Researcher: How does a small protein grip a surface that mixes aromatic rings, exposed backbone and charged side chains? The target is the immunity protein Imm1 from Glycomyces, and the binder is a 75-residue minibinder.

Target sequence: MSVRAYFRPGHAETPLLAATAAELGGIIDDLLVQPYEFSMANLYIAERESEDPVVELSVGLDPERGVGSLQFLSGEGRWFSKGRTSTYDEVVYCYYGSGCAYPRDSEVTVDAVRSAVAQFLETDGERPSSVDWQEA

Starting binder: MKIKIKDKIFESDEIIPIPPGIIAIKKIEDNKYNVIIQRQQDLDNIVYYSVNIYDTEKDIFYDSEDLKEDELKIL

Co-folded model of the target and the binder:
């Protein structure tokens, strides 16, 4: 099983693929150095195709503060990570230039993000249990 | 594929979200610009669309337009 990831324009034609936690760590490293306009990635299980909403793990990162936020979408619902409350008035990450709002109390550490994306791969697309969640 | 935005019809190189969220990318002037159309959902679960123009040479986005859910229709 592997994860398919998108956060830069070239990924629409050739998505990033990760089959191991180490490769996912490399994808997180790449996302951490992106400009703000590309500060959010969407992750999918590579082997799945469906007409219904796919399982989607969204990852926003703020490298200056060492934090990120997560969104999990499935046929059962929509959840955001539950963590600490940001000092900013809004928590917004950009996916291909479009601002995507997250709850102010959605911030977790980058290390927690790494653990969550690894768990998403290891469980073949289950909502990671290594972070707390709030229903949207 | 064709997308109706308000009163105008646009053709797109991509029709179904690839990746999900992005519903169309239209390349203009030999890929100098990309018009990127995305389906968005805010914290109140209200659906809207965003239309961004990406400059592939400068690696920047120009100001864009947000559309209400009923202002865009996939044909």
């Amino acid at each position: 099983m592997s994860v398919r990831a998108y956060f830069r324009p070239g990924h629409a034609e050739t998505p990033l693929l990760a089959a191991t936690a180490a490769e996912l760590g490399g994808i997180i490293d790449d996302l951490l150095v992106q400009p703000y306009e590309f500060s959010m990635a969407n992750l999918y299980i590579a082997e799945r195709e469906s007409e219904d909403p796919v399982v989607e793990l969204s990852v926003g990162l703020d490298p200056e503060r060492g934090v990120g936020s997560l969104q999990f979408l499935s046929g059962e619902g929509r959840w955001f990570s539950k963590g600490r409350t940001s000092t900013y008035d809004e928590v917004v990450y950009c996916y291909y230039g479009s601002g995507c709002a997250y709850p102010r109390d959605s911030e977790v550490t980058v290390d927690a993000v790494r653990s969550a994306v690894a768990q998403f791969l290891e469980t073949d697309g289950e909502r990671p249990s290594s972070v707390d969640w709030q229903e949207a | 594929m064709k997308i109706k935005i308000k009163d105008k019809i646009f053709e797109s190189d991509e029709i179904i979200p690839i990746p999900p969220g992005i519903i169309a990318i239209k390349k203009i002037e030999d890929n100098k610009y990309n018009v990127i159309i995305q389906r968005q959902q805010d914290l109140d679960n209200i659906v809207y669309y965003s239309v961004n123009i990406y400059d592939t040479e400068k690696d920047i986005f120009y100001d864009s337009e947000d559309l209400k859910e009923d202002e865009l229709k996939i044909l």

Modeller: Every structure and binding effect here is computed, not measured.

Researcher: Do the binder substitutions Q38→I and D42→N leave predicted affinity intact?

Modeller: No, it drops sharply, and no reliable pose emerges. In the starting design, Q38 on strand 4 hydrogen-bonds to the target's S98 and the backbone of Y95 and Y96, which an isoleucine side chain cannot do. D42, on the same strand, bonds through its backbone to the target's R78. This mutant cannot separate the two effects.

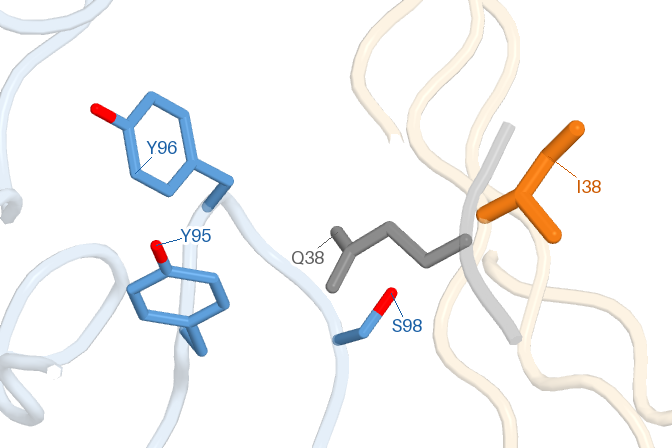
Q38→I overlaid on the earlier pose near Y95, Y96 and S98, with the old side chain gray, the new one orange and target residues blue. In every panel, a dashed line is a polar contact in that particular model; the text counts only contacts that most of the models share.

Researcher: True or false: with D13→E and I25→V, the binder is predicted to bind less well than the working design.

Modeller: False; it is expected to bind about as well. Binder position 13, on strand 2, has no lasting contact either way, and I25 on strand 3 only grazes the target's A12. The binder's K27 loses its salt bridge to the target's E13 while its P17 gains packing on A12, so small changes may cancel. The starting design stays.

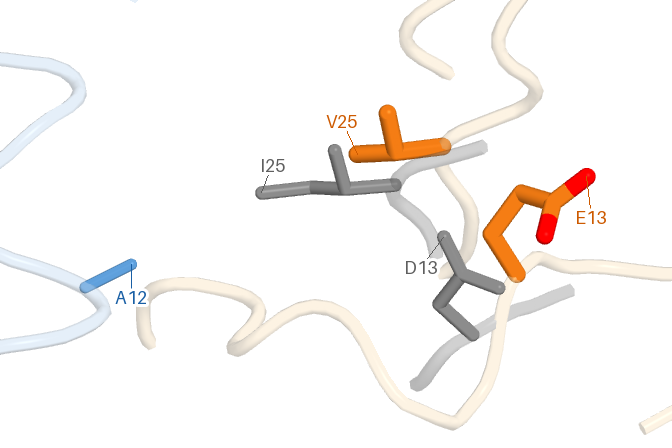
I25→V and D13→E, with the target's A12.

Researcher: Would a mutant with I36→E and N52→V outcompete the working design?

Modeller: No, it would plausibly lose by a wide margin, with no convincing pose. I36 on strand 4 rests against the target's Y96, and N52 on strand 5 hydrogen-bonds to its S98. Glutamate puts a charge at a hydrophobic contact and valine removes a bonding amide. Either could be responsible.

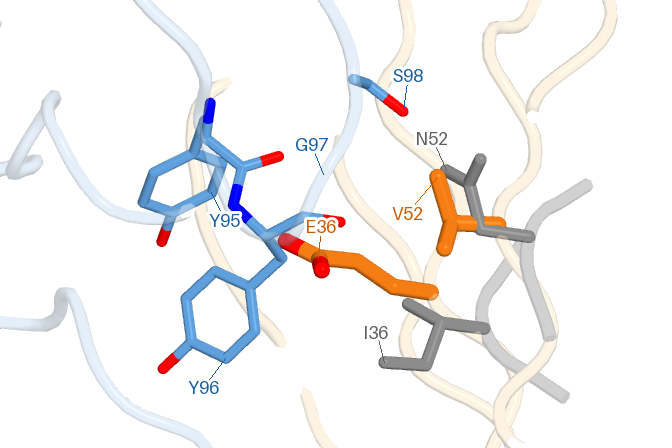
N52→V and I36→E overlaid on the earlier pose, beside the target's Y95, Y96, G97 and S98.

Researcher: Does Q38→I alone preserve predicted affinity?

Modeller: No, it falls steeply. The binder adopts a different pose, where I38 has no stable contact. Glutamine's hydrogen bonds to the target's Y95, Y96 and S98 probably hold this version of the binder in register.

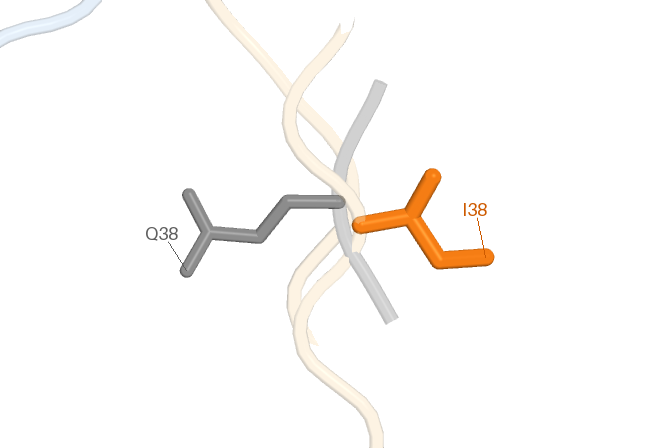
Q38→I, with the old binder overlaid on the new pose.

Researcher: True or false: D13→E with D42→N weakens predicted binding.

Modeller: True, and greatly; the pose becomes uncertain. D13→E is tolerated alongside I25→V, so suspicion falls on D42→N, though it is never tested alone. Asparagine could keep the backbone bond to the target's R78, so the contacts do not explain the loss. Perhaps aspartate's negative charge matters near that arginine.

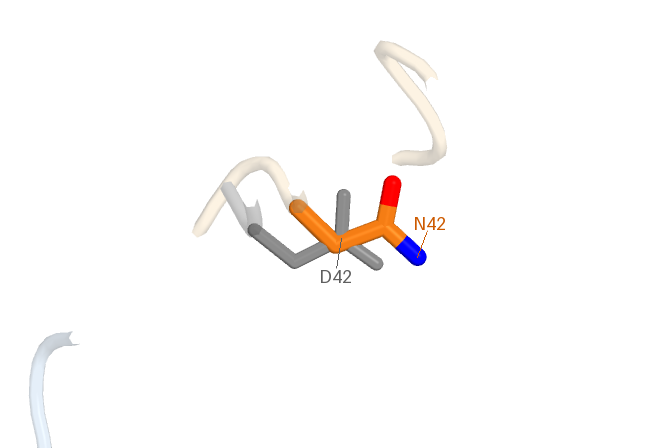
D42→N overlaid on the earlier pose.

Researcher: Would F61→D beat the working design for the target?

Modeller: No, it is predicted to lose badly and finds no dependable pose. F61, on strand 6, packs against the target's E37, F38, Y96 and G97. Aspartate gives up that broad ring surface and brings negative charge toward E37, both likely costs.

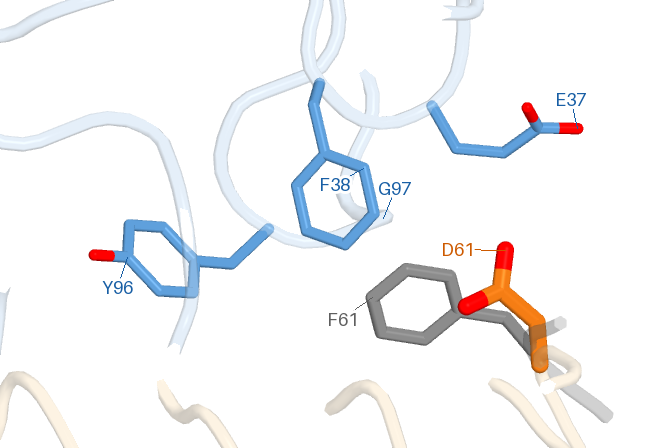
F61→D overlaid on the earlier pose, with the target's E37, F38, Y96 and G97.

Researcher: Does predicted affinity survive Q40→L?

Modeller: No, it drops a long way, and the binder cannot be placed with confidence. Q40, on strand 4, only brushes the target's S98, G99 and C100. Such light contacts do not explain so large a loss.

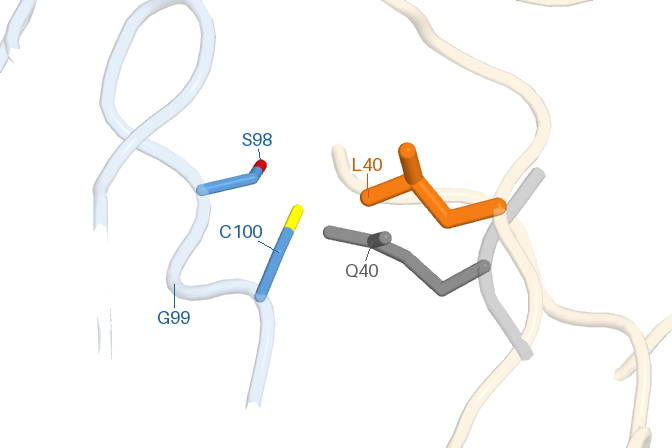
Q40→L beside the target's S98, G99 and C100.

Researcher: True or false: with P20→A and L43→F, the binder is expected to bind less well.

Modeller: True, much less well. Both sit in binder loops. P20 packs on the target's Y44 and bonds to it through the backbone, whereas alanine hardly reaches it. L43 nestles among the target's F80, A101, Y102 and P103, but phenylalanine makes no lasting contact. The ring may be too bulky, although the two effects are entangled.

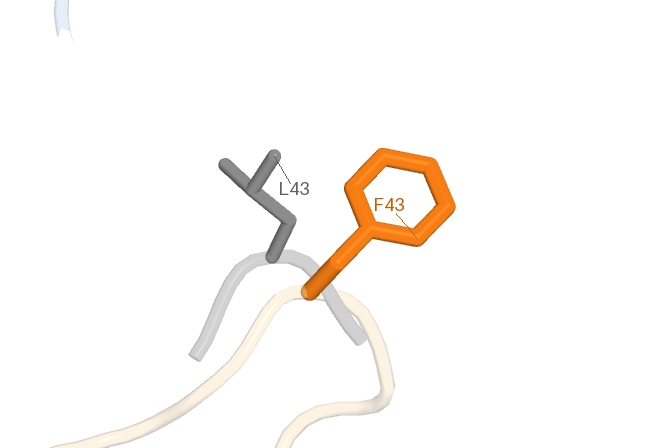
L43→F, with the old binder overlaid on the new pose.

Researcher: Would a D59→W mutant outcompete the working design?

Modeller: No, it would plausibly fall far behind, lacking any reliable pose. D59 on strand 6 forms a salt bridge with the target's R8. Tryptophan removes the charge pairing and adds considerable bulk, and either may disrupt the fit.

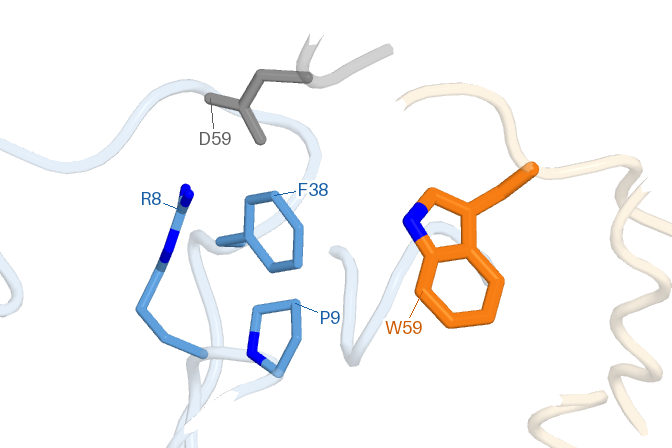
D59→W overlaid on the earlier pose, near the target's R8, P9 and F38.

Researcher: Do P20→G and N34→F leave predicted affinity intact?

Modeller: Yes, it is about unchanged. Glycine gives up proline's contacts with the target's Y44, while position 34 on strand 4, previously idle, now packs on the target's P9. The binder's I18 gains the target's A12, and its I22 leaves Y95 and Y96. Gains and losses seem to balance, and the starting design stays.

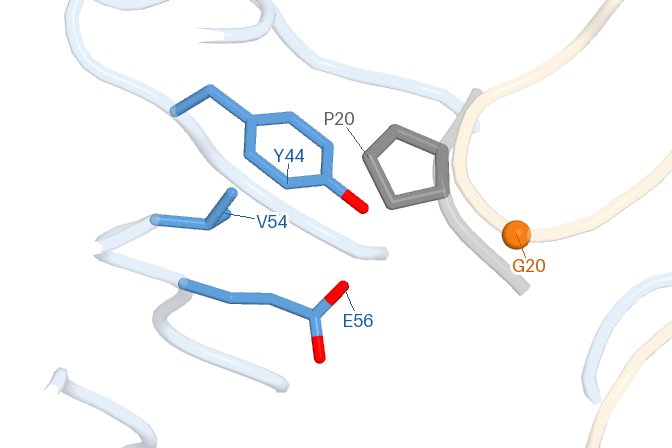
P20→G with the target's Y44, V54 and E56.

Researcher: True or false: P20→G with Q40→L is predicted to bind less well than the working design.

Modeller: False; it is predicted to bind better, and becomes the working design. G20 again lets go of the target's Y44, but L40 now packs on C100. The binder's I18, P19 and I23 gain contacts with the target's A12, E49 and P9 respectively, while I22 loses its packing and K27 its salt bridge. Since Q40→L alone fares so poorly, flexible glycine may let the binder settle in a way that accommodates leucine.

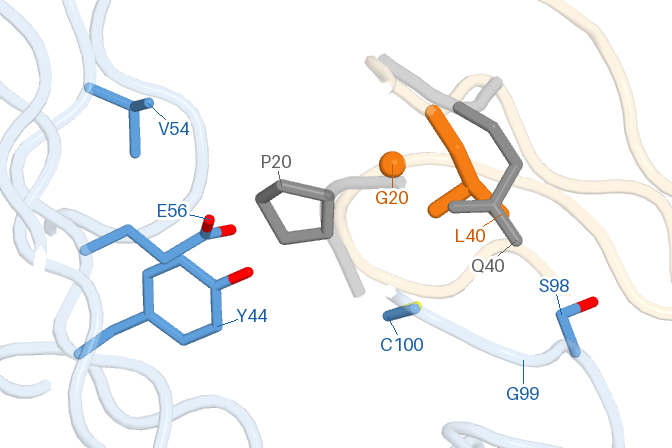
P20→G and Q40→L, with the target's Y44, V54, E56, S98, G99 and C100.

Researcher: Would adding N31→K and N34→F outcompete that design?

Modeller: Yes, plausibly it would, and both are carried forward. On strand 4, position 31 has no lasting target contact before or after. N34 only skims the target's P9, whereas phenylalanine packs on it, as aromatic rings often do with proline. That is the likelier source of the gain, though it is not isolated. The binder's Y54 loses a hydrogen bond to the target's R8.

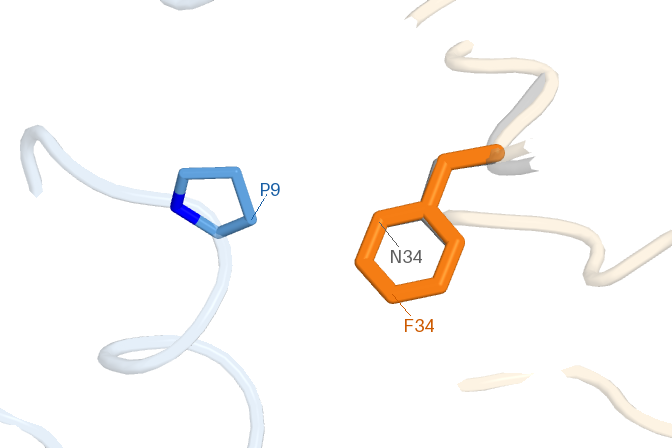
N34→F beside the target's P9.

Researcher: Do I16→T and L43→I maintain predicted affinity?

Modeller: No, it drops heavily. I16 on strand 2 packs on the target's A12 and E13, and threonine keeps only A12. I43 loses all of leucine's packing, and the neighbouring binder residues Q41 and D42 lose their backbone bonds to the target's R78. As with phenylalanine, hydrophobicity seems insufficient at 43, though neither replacement is tested alone.

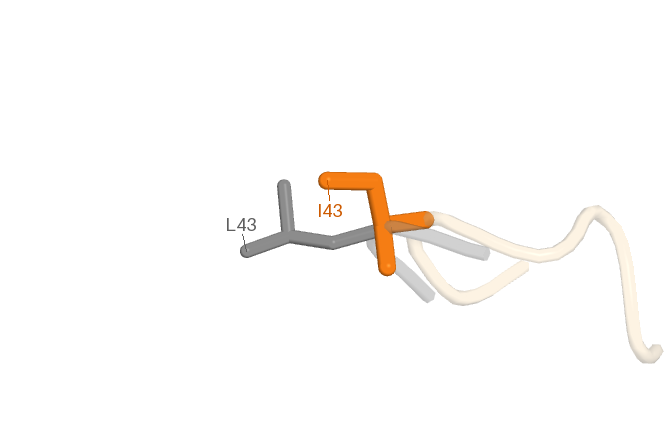
L43→I, with the old binder overlaid on the new pose.

Researcher: True or false: D13→K with I16→L lowers predicted affinity.

Modeller: False; it stays about level. Position 13 still makes no lasting contact, which may be why reversing its charge is tolerated. L16 covers the target's A12 and E13 as isoleucine does. The binder's P19 gains a backbone bond to the target's Y95, but the working design is unchanged.

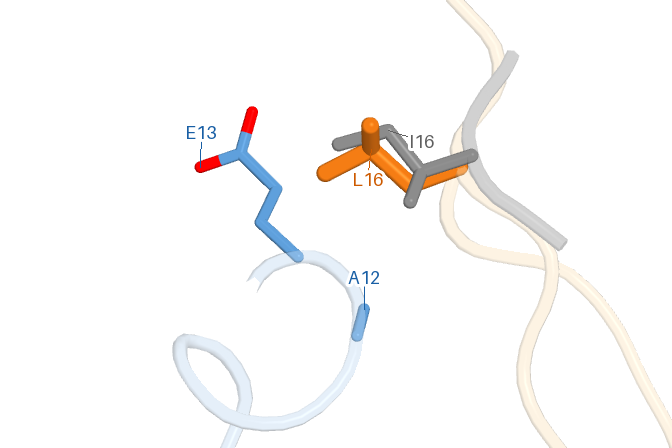
I16→L with the target's A12 and E13.

Researcher: Would a mutant with I18→Y and Y54→M win against the working design?

Modeller: No, it is predicted to lose by a large margin. On strand 2, tyrosine keeps I18's contact with the target's A12 but trades Y96 for Y6. On strand 5, Y54 spans the target's P9 and F38, whereas methionine reaches only P9. The pose shifts and the binder's Q38 loses its bond to the target's S98. Together the new shapes seem to misalign the surfaces.

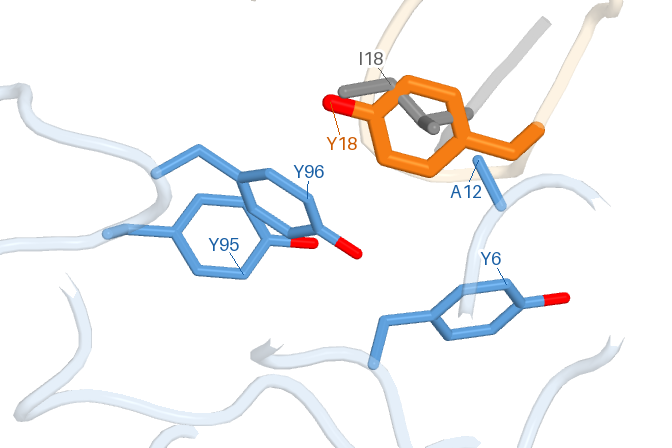
I18→Y near the target's Y6, A12, Y95 and Y96.

Researcher: Does Q38→I leave the current working design's predicted affinity intact?

Modeller: Predicted affinity actually increases, and the substitution is kept. Here Q38 already packs on the target's Y95, bonding to its backbone and to S98 but no longer to Y96. Isoleucine packs on Y95 and S98, and the binder's P19 gains a backbone bond to Y95. The same substitution is very costly in the starting design, so the intervening changes probably secure the pose enough for packing to replace glutamine's bonds.

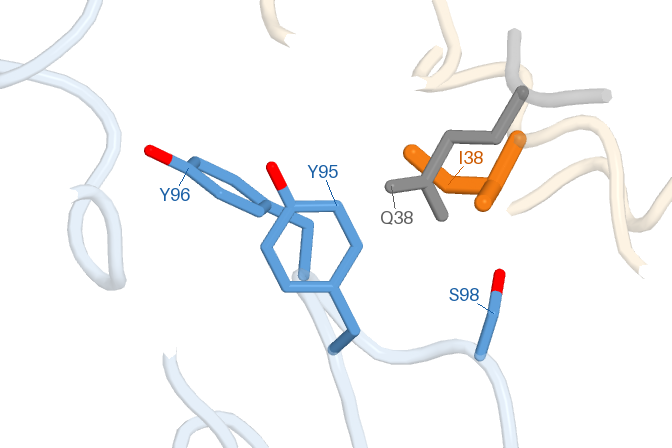
Q38→I with the target's Y95, Y96 and S98.

Researcher: Which design is best overall?

Modeller: This one, carrying P20→G, N31→K, N34→F, Q38→I and Q40→L. Its modelled interface is confident, and it is predicted to bind far better than the start.

Final binder: MKIKIKDKIFESDEIIPIPGGIIAIKKIEDKKYFVIIIRLQDLDNIVYYSVNIYDTEKDIFYDSEDLKEDELKIL

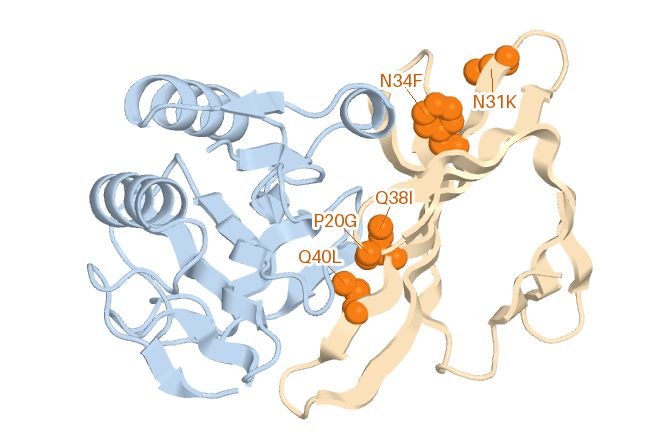
The whole final complex, with the target pale blue, the binder pale orange and side chains that differ from the start as orange spheres.

Researcher: What does this target want from a binder?

Modeller: The predictions favor broad hydrophobic packing held in place by polar contacts. Aromatic binder residues at 34, 54 and 61 cover the target's P9, F38 and Y96 between them. Aliphatic residues at 16, 18 and 36 meet its A12 and Y96, and leucine at 43 fits among F80, A101, Y102 and P103. The binder's D59 pairs with the target's R8, S50 and N52 bond to S98, and N45 and the backbone at 41 and 42 hold R78.

The predictions disfavor acidic replacements at hydrophobic contacts, reshaping L43, and giving up D42 or D59, although several of those lessons rest on paired substitutions. Leucine at 40 is favored only alongside glycine at 20, and isoleucine at 38 only in the remodelled interface, so avoid either as a lone change to the starting binder.